User: The target is a cold-shock protein from Hyphomicrobiales: MCKGTVKHYDGRKGVGIVIPDNGGKDLIIDIKALDRAGLGSPAIGQTLEFDVETDRHGREFAVSLRLT

The starting antibody Fv, numbered sequentially along each chain, is: VH: QVQLPESGPRLVKPSETLSLTCSVSGESISSREAEWTWIRQHPGKGLEWIGNIDSSGNTNYSPSLKTRLTISIDTSKNQFYLRLNSATAADTAVYYCARLHVERYDDIPRPSYIDVWGQGTTVTVSS VL: DIVMTQSPLSLPVTPGEPASISCRSSQSYLGGDEDLSLDWYLQKPGQSPQLLIYLISILDSGVPDRFSGSGSGTYFTLKISRVEAEDVGVYYCMQEVDGIWTFGQGTKVEIK

In silico complex, binder last:
Amino acid sequence: MCKGTVKHYDGRKGVGIVIPDNGGKDLIIDIKALDRAGLGSPAIGQTLEFDVETDRHGREFAVSLRLT
Amino acid sequence: QVQLPESGPRLVKPSETLSLTCSVSGESISSREAEWTWIRQHPGKGLEWIGNIDSSGNTNYSPSLKTRLTISIDTSKNQFYLRLNSATAADTAVYYCARLHVERYDDIPRPSYIDVWGQGTTVTVSS
Amino acid sequence: DIVMTQSPLSLPVTPGEPASISCRSSQSYLGGDEDLSLDWYLQKPGQSPQLLIYLISILDSGVPDRFSGSGSGTYFTLKISRVEAEDVGVYYCMQEVDGIWTFGQGTKVEIK
Repeated sequence: MCKGTVKHYDGRKGVGIVIPDNGGKDLIIDIKALDRAGLGSPAIGQTLEFDVETDRHGREFAVSLRLT
Repeated sequence: QVQLPESGPRLVKPSETLSLTCSVSGESISSREAEWTWIRQHPGKGLEWIGNIDSSGNTNYSPSLKTRLTISIDTSKNQFYLRLNSATAADTAVYYCARLHVERYDDIPRPSYIDVWGQGTTVTVSS
Repeated sequence: DIVMTQSPLSLPVTPGEPASISCRSSQSYLGGDEDLSLDWYLQKPGQSPQLLIYLISILDSGVPDRFSGSGSGTYFTLKISRVEAEDVGVYYCMQEVDGIWTFGQGTKVEIK
């Protein structure tokens, strides 16, 4: 379980970026993860808790999003 | 591993049609996670996007080339093609095919990026 | 049509030192908070281009964490915290707006 801060969100394309508190690489938030969490568009600077998942191409995503 | 070898004539005469084939291996060209892209690089210059096509045949073309440009796809051969009519010396370039990664959520297209490139083929347009 | 302008166009570097490349878009893509359609590609000498960074700051798989991307609106930056000899090549930014993909002119990074 990781925490991080929303750096960007593009509402037209349903994708955003979170900066992990632990100093790791920036991670993708997509609209699928927001919808599963019952969340709307996040604000820049908002803090979230999340898990990290890797797709079959080795790309990492923030999933299981929740408000802190 | 996805590979995208380009093939076709390396010399094209002015006013004739420049035609290239990209043979996709390691992935089905019908993948919903991909669109297929042509990009070129003029001698000593930077990259120029030409256009892309999805597995259903929908295309986006560079406005500067659109009137001369046809991109097509043959899913049974796992290939896609570039045709550029009325070639001129200004069309001399290295031509790359590439995979545009696309993720979809329902019918909403999401940001895409070019994640696999072919090795490139040089086409010279000269008398 | 948008124009992507990179600066500098030529960047001689000393190994071990930081490097920074900027990319400016001629127009901002309106949509919610920020436009995320900004990627970076590297073309090493004699090779095809390869994806380095997408969505402004997301490193592609296998890209070392000495690379970073940042920016918003119309101004974006790629940074290398400590340049290595393998980092030489031409760096291109790219943006997609309304189904049109546009590359910057490229920044040639070379060891001085």

Reply: All structures and outcomes here are computed, not measured, with each effect judged by comparing predicted interfaces.

User: The first variant pairs heavy-chain H:I108V with light-chain L:W101Y. H:I108, in CDR-H3, grazes R12 (unprefixed residues are the target's), and L:W101, in CDR-L3, has no lasting contact. What happens?

Reply: It ranks about the same, so the start remains the working design. Neither new residue holds a contact, and these conservative swaps probably have little to disturb.

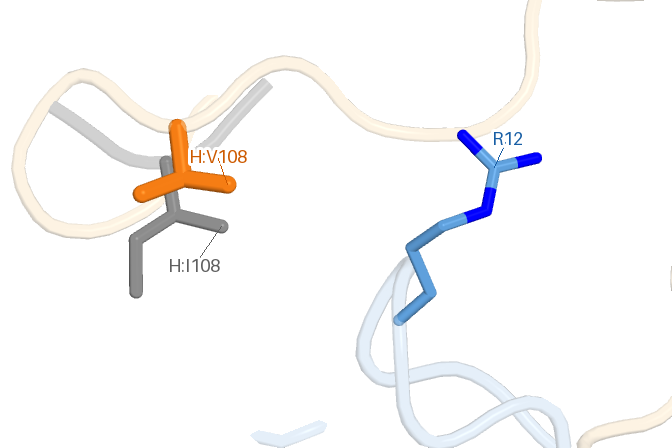
H:I108V near R12, with the old side chain gray, the new one orange and target residues blue. Here and below, any dashes link polar atoms that lie close in one sampled model; some don't hold up in repeat predictions, and the text doesn't count them.

User: What about H:R110K with L:D98A? H:R110, in CDR-H3, forms a salt bridge with D30, while L:D98, in CDR-L3, makes no steady contact.

Reply: This ranks worse, with no reliable pose. Lysine keeps the charge, so arginine's reach or flat shape may matter, though L:D98A could also contribute.

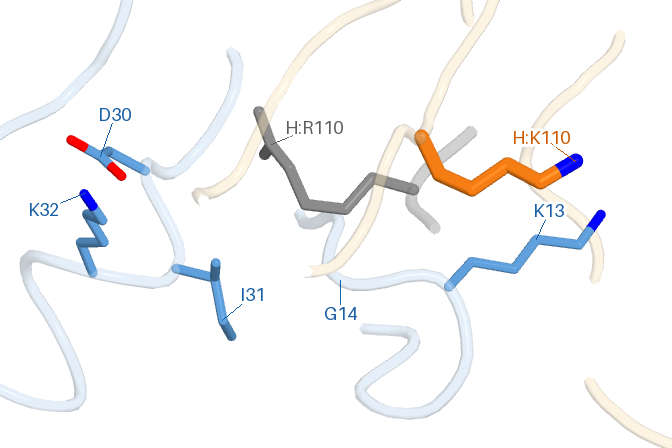
H:R110K near K13, D30 and K32.

User: Next come H:R99A, L:E34T, L:L55D and L:D98L. H:R99 brushes H57, L:E34 in CDR-L1 rests on H8, L:L55 in CDR-L2 lies against I28, and L:D98 is free.

Reply: The model finds binding less likely and cannot place the antibody confidently. A carboxylate against nonpolar I28 is a plausible cause, but no swap is isolated.

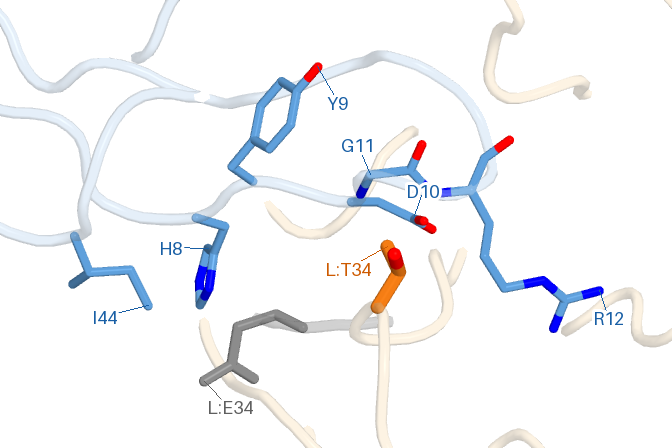
L:E34T near H8 and Y9, overlaid on the working design's pose.

User: And H:P109D with H:P111I? Both are in CDR-H3, where H:P109 skims K13 and H:P111 contacts K13 and V15.

Reply: The pair ranks better and becomes the working design. H:D109 still only skims K13, but H:I111 meets V15, I28 and F61, and the R59 salt bridge passes from H:D115 to H:E103. Isoleucine plausibly covers this hydrophobic strand surface better, although removing prolines may also relax the loop.

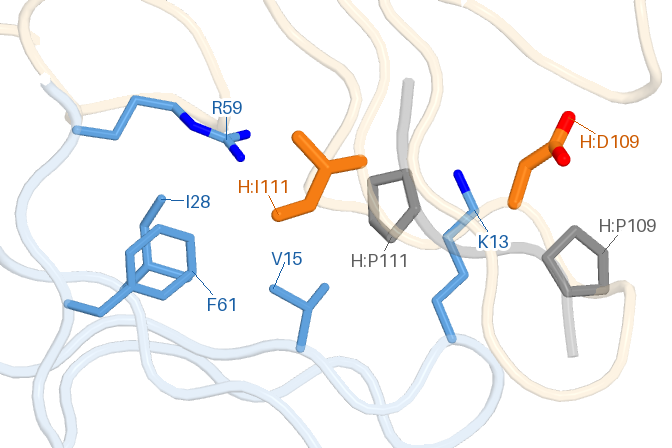
H:P111I and H:P109D near K13, V15, I28 and F61.

User: How do H:I108Y and L:I58R fare? H:I108 now leans on K13, and L:I58, in CDR-L2, covers I17, D26, L27 and I28.

Reply: They rank far worse, leaving no dependable pose. Arginine may suit that largely nonpolar patch poorly, or tyrosine may crowd the loop.

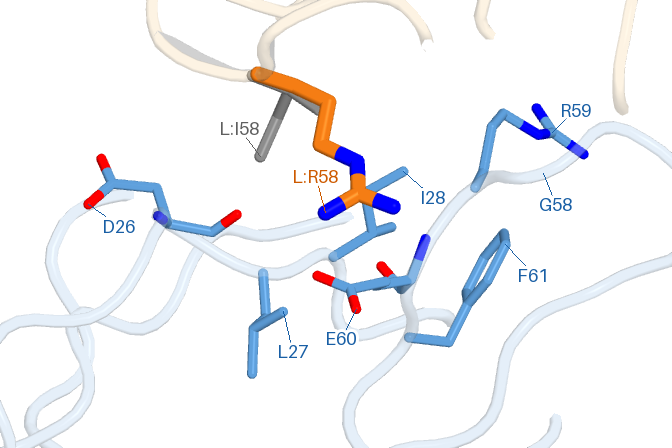
L:I58R near D26, L27 and I28, overlaid on the working design's pose.

User: Suppose that same isoleucine changes through L:I58P, alongside H:D109K at the fringe of K13?

Reply: The ranking barely moves, and neither swap is kept. L:P58 retains D26 and I28, while H:K109 has no steady partner. Apparently a smaller nonpolar residue suffices at L:58, and charge matters little at H:109.

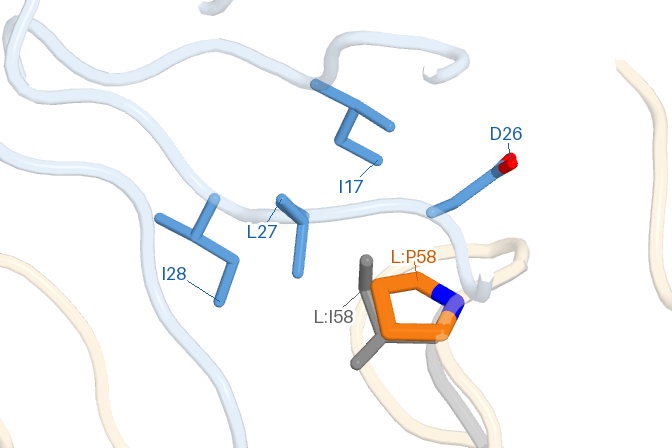
L:I58P near I17, D26, L27 and I28.

User: Now L:I58R joins L:Y29M, L:E34W and L:L36P in CDR-L1. L:Y29 hydrogen-bonds to R12, L:E34 to H8, and L:L36 sits on H8, D10 and V15.

Reply: By the model, binding is far less likely, and no clear pose emerges. L:I58R is again a suspect, but proline could also distort CDR-L1.

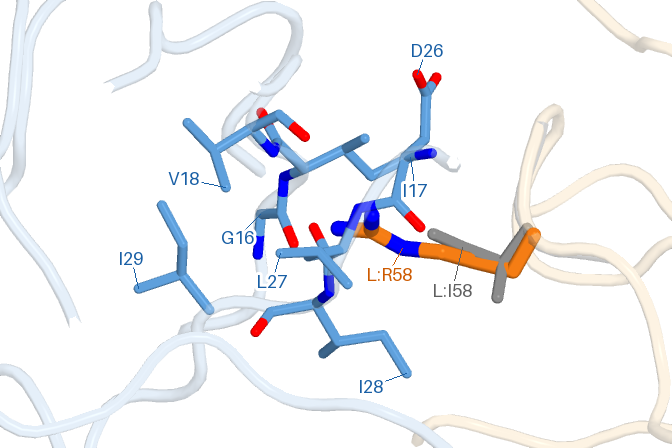
L:I58R near I17, D26 and I28, overlaid on the working design's pose.

User: What of H:I108P and L:L55Y, whose present residues touch K13 and I28 respectively?

Reply: That variant ranks far worse. L:Y55 spreads over V15, I17 and I28, but H:P108 loses K13, the pose shifts, and H:Y105 leaves I31 and K32. Either the bulky ring or the constrained loop may displace the antibody, so added local contact need not help.

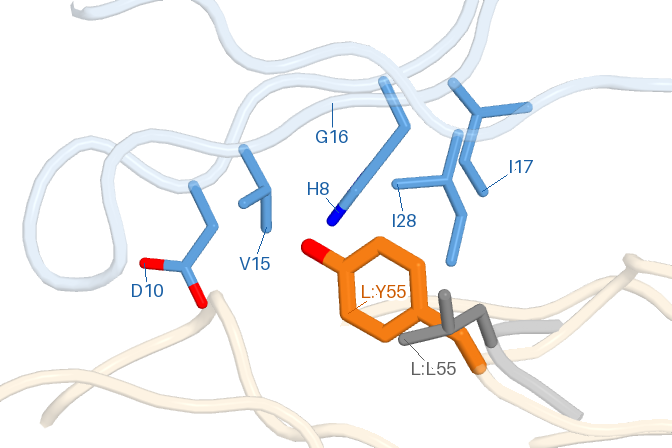
L:L55Y near V15, I17 and I28.

User: Then there are H:I108A, at the K13 contact, and L:D33F, where the CDR-L1 aspartate lies against G11.

Reply: Predicted binding becomes far less likely, and the placement is uncertain. Alanine may be too small to support K13, or phenylalanine too large beside the G11 loop.

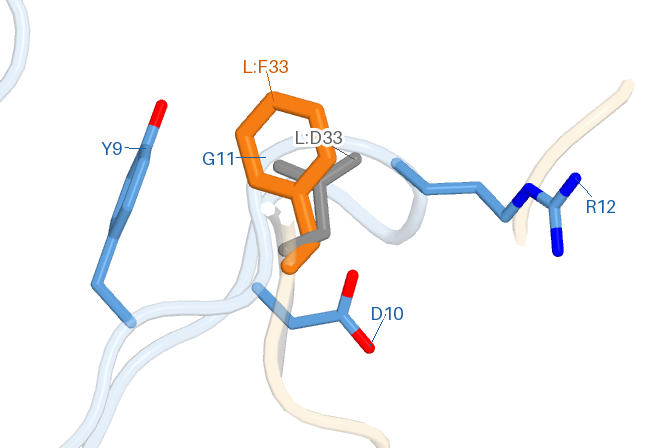
L:D33F near D10, G11 and R12.

User: What follows from H:Y105F and L:Y29L? H:Y105, in CDR-H3, rests on the helix at I31 and K32 and hydrogen-bonds to D35. L:Y29 touches and hydrogen-bonds to R12.

Reply: The result ranks far worse, without a trustworthy pose. Both swaps remove a hydrogen-bonding hydroxyl, and either loss could explain it.

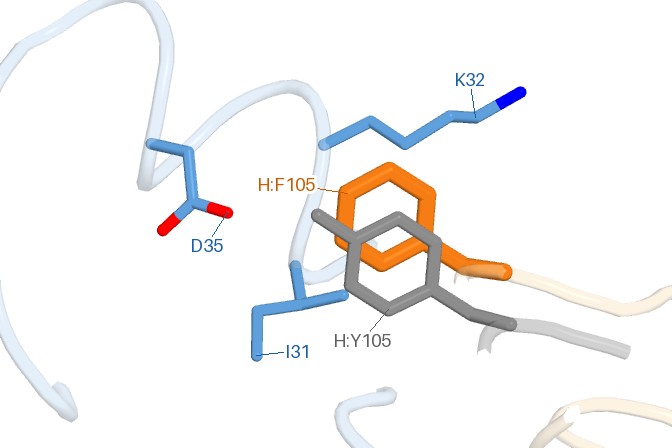
H:Y105F near I31, K32 and D35.

User: Consider H:E103D with H:R110Y in CDR-H3. H:E103 pairs with R59 but sits near the like-charged D55, and H:R110 has its D30 salt bridge.

Reply: This ranks far better, and both swaps enter the working design. H:D103 keeps R59 without approaching D55, and H:Y110 lies against K13 and D30. Less repulsion and a broad ring may both help; positive charge at H:110 appears dispensable.

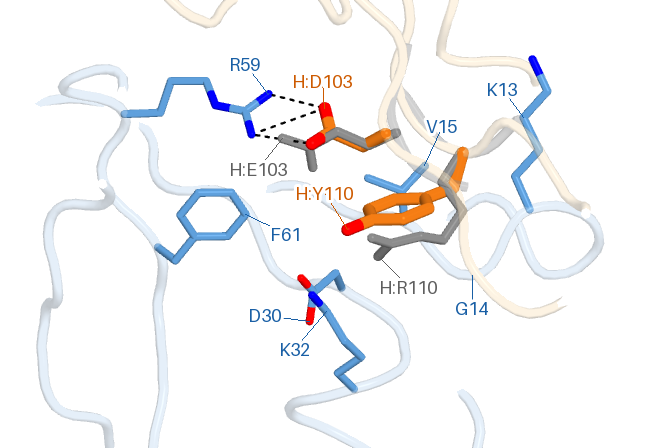
H:R110Y and H:E103D near K13, D30 and R59.

User: What about H:D106G, H:I108V, H:D109T and L:E34Q? H:D106 has no stable contact, H:I108 leans on K13, H:D109 grazes it, and L:E34 touches and hydrogen-bonds to H8.

Reply: Together they rank better, and all are carried forward. H:G106 stays free, H:V108 keeps K13, and H:T109 grazes it. L:Q34 holds H8 and adds a backbone-to-backbone hydrogen bond with Y9. H:Y110 gains V15, while L:Y29 releases R12. The new strand contact or reduced negative charge may help, but the credit is unresolved.

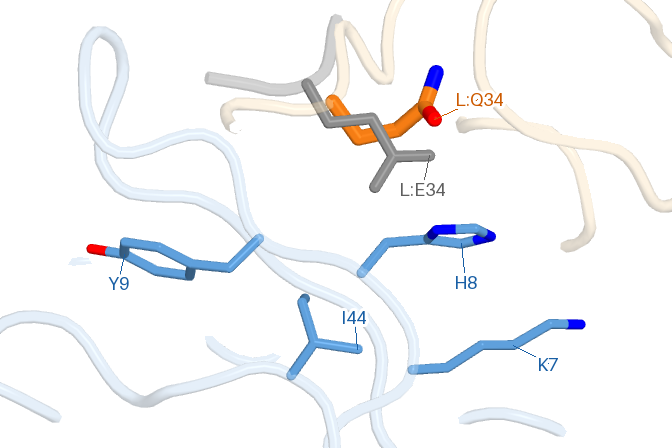
L:E34Q near H8 and Y9.

User: How about H:V108E, beside K13, with L:Y54K, where the framework tyrosine lies against R59?

Reply: The model rates it less likely to bind. H:E108 loses K13 despite their opposite charges, L:K54 stays against R59, and H:I111 leaves I28. Weaker nonpolar packing or lysine's charge beside arginine could be responsible.

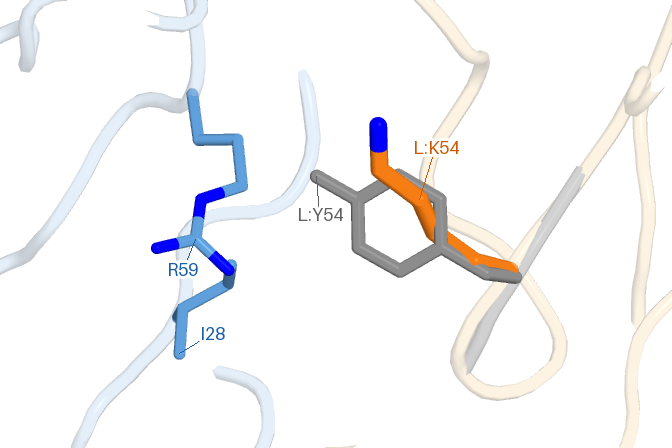
L:Y54K near I28 and R59.

User: And H:Y110D with L:I56T? H:Y110 covers K13, V15 and D30, hydrogen-bonding to D30, while L:I56 in CDR-L2 just brushes H8.

Reply: It ranks far worse. H:D110 gives up that packing and puts negative charge near D30, and L:T56 makes no lasting contact. Repulsion and loss of the ring seem the likeliest causes.

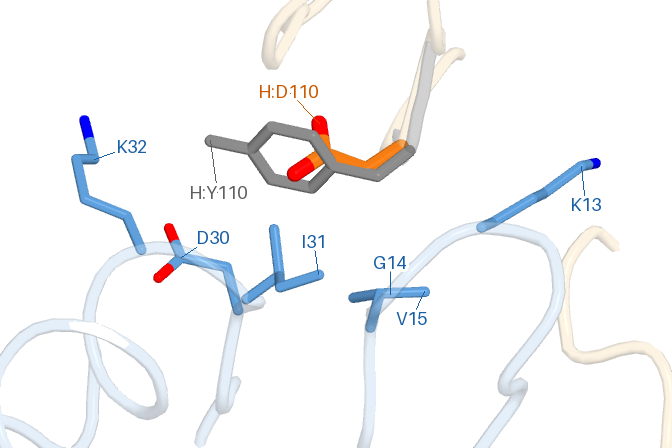
H:Y110D near K13, V15 and D30.

User: What do H:Y113Q and L:L36I do? H:Y113, in CDR-H3, hydrogen-bonds to R59, and L:L36 spans H8, V15, G16 and I17.

Reply: They rank worse and are dropped. H:Q113 keeps the R59 bond, but L:I36 misses I17, H:V108 leaves K13, and H:Y110 loses K13 and its D30 hydrogen bond. Altered side-chain shapes may unsettle the fit, though the contacts don't reveal which swap matters.

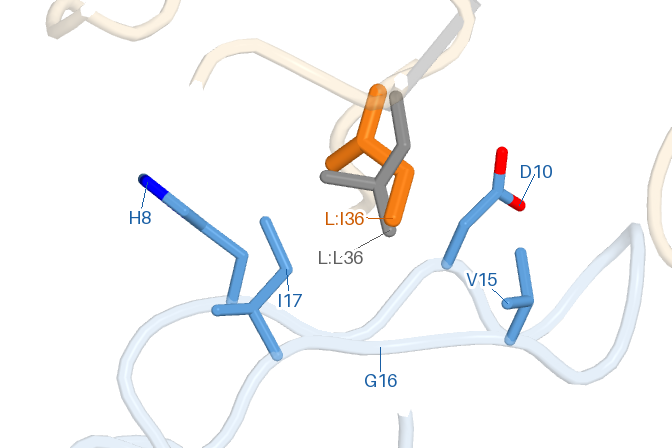
L:L36I near H8, V15, G16 and I17.

User: Which design is best overall?

Reply: The working design with H:E103D, H:D106G, H:I108V, H:P109T, H:R110Y, H:P111I and L:E34Q ranks far better than the start, with a confidently predicted interface: VH: QVQLPESGPRLVKPSETLSLTCSVSGESISSREAEWTWIRQHPGKGLEWIGNIDSSGNTNYSPSLKTRLTISIDTSKNQFYLRLNSATAADTAVYYCARLHVDRYGDVTYISYIDVWGQGTTVTVSS VL: DIVMTQSPLSLPVTPGEPASISCRSSQSYLGGDQDLSLDWYLQKPGQSPQLLIYLISILDSGVPDRFSGSGSGTYFTLKISRVEAEDVGVYYCMQEVDGIWTFGQGTKVEIK

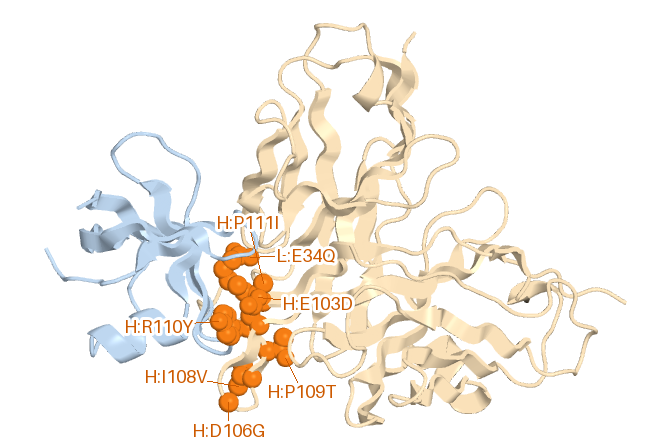
The final complex, with the target pale blue, the binder pale orange and side chains that differ from the start as orange spheres.

User: What does this target want from a binder?

Reply: The predictions favor aliphatic side chains over the strand patch of V15, I17 and I28, supplied by H:I111, L:L36, L:L55 and L:I58. They also favor tyrosines that both pack and hydrogen-bond: H:Y110 at K13, V15 and D30, and H:Y105 at the helix bearing D35. Around these, H:D103 pairs with R59, H:E33 with R56 and L:E96 with K13, while L:Q34 meets H8 and Y9. Valine or isoleucine suits H:108, whereas H:109 seems permissive.

The predictions argue against charge on the hydrophobic patch, acid beside D30, lysine against R59 and added bulk at L:55 or L:33. Since every swap comes with others, these individual preferences remain inferences.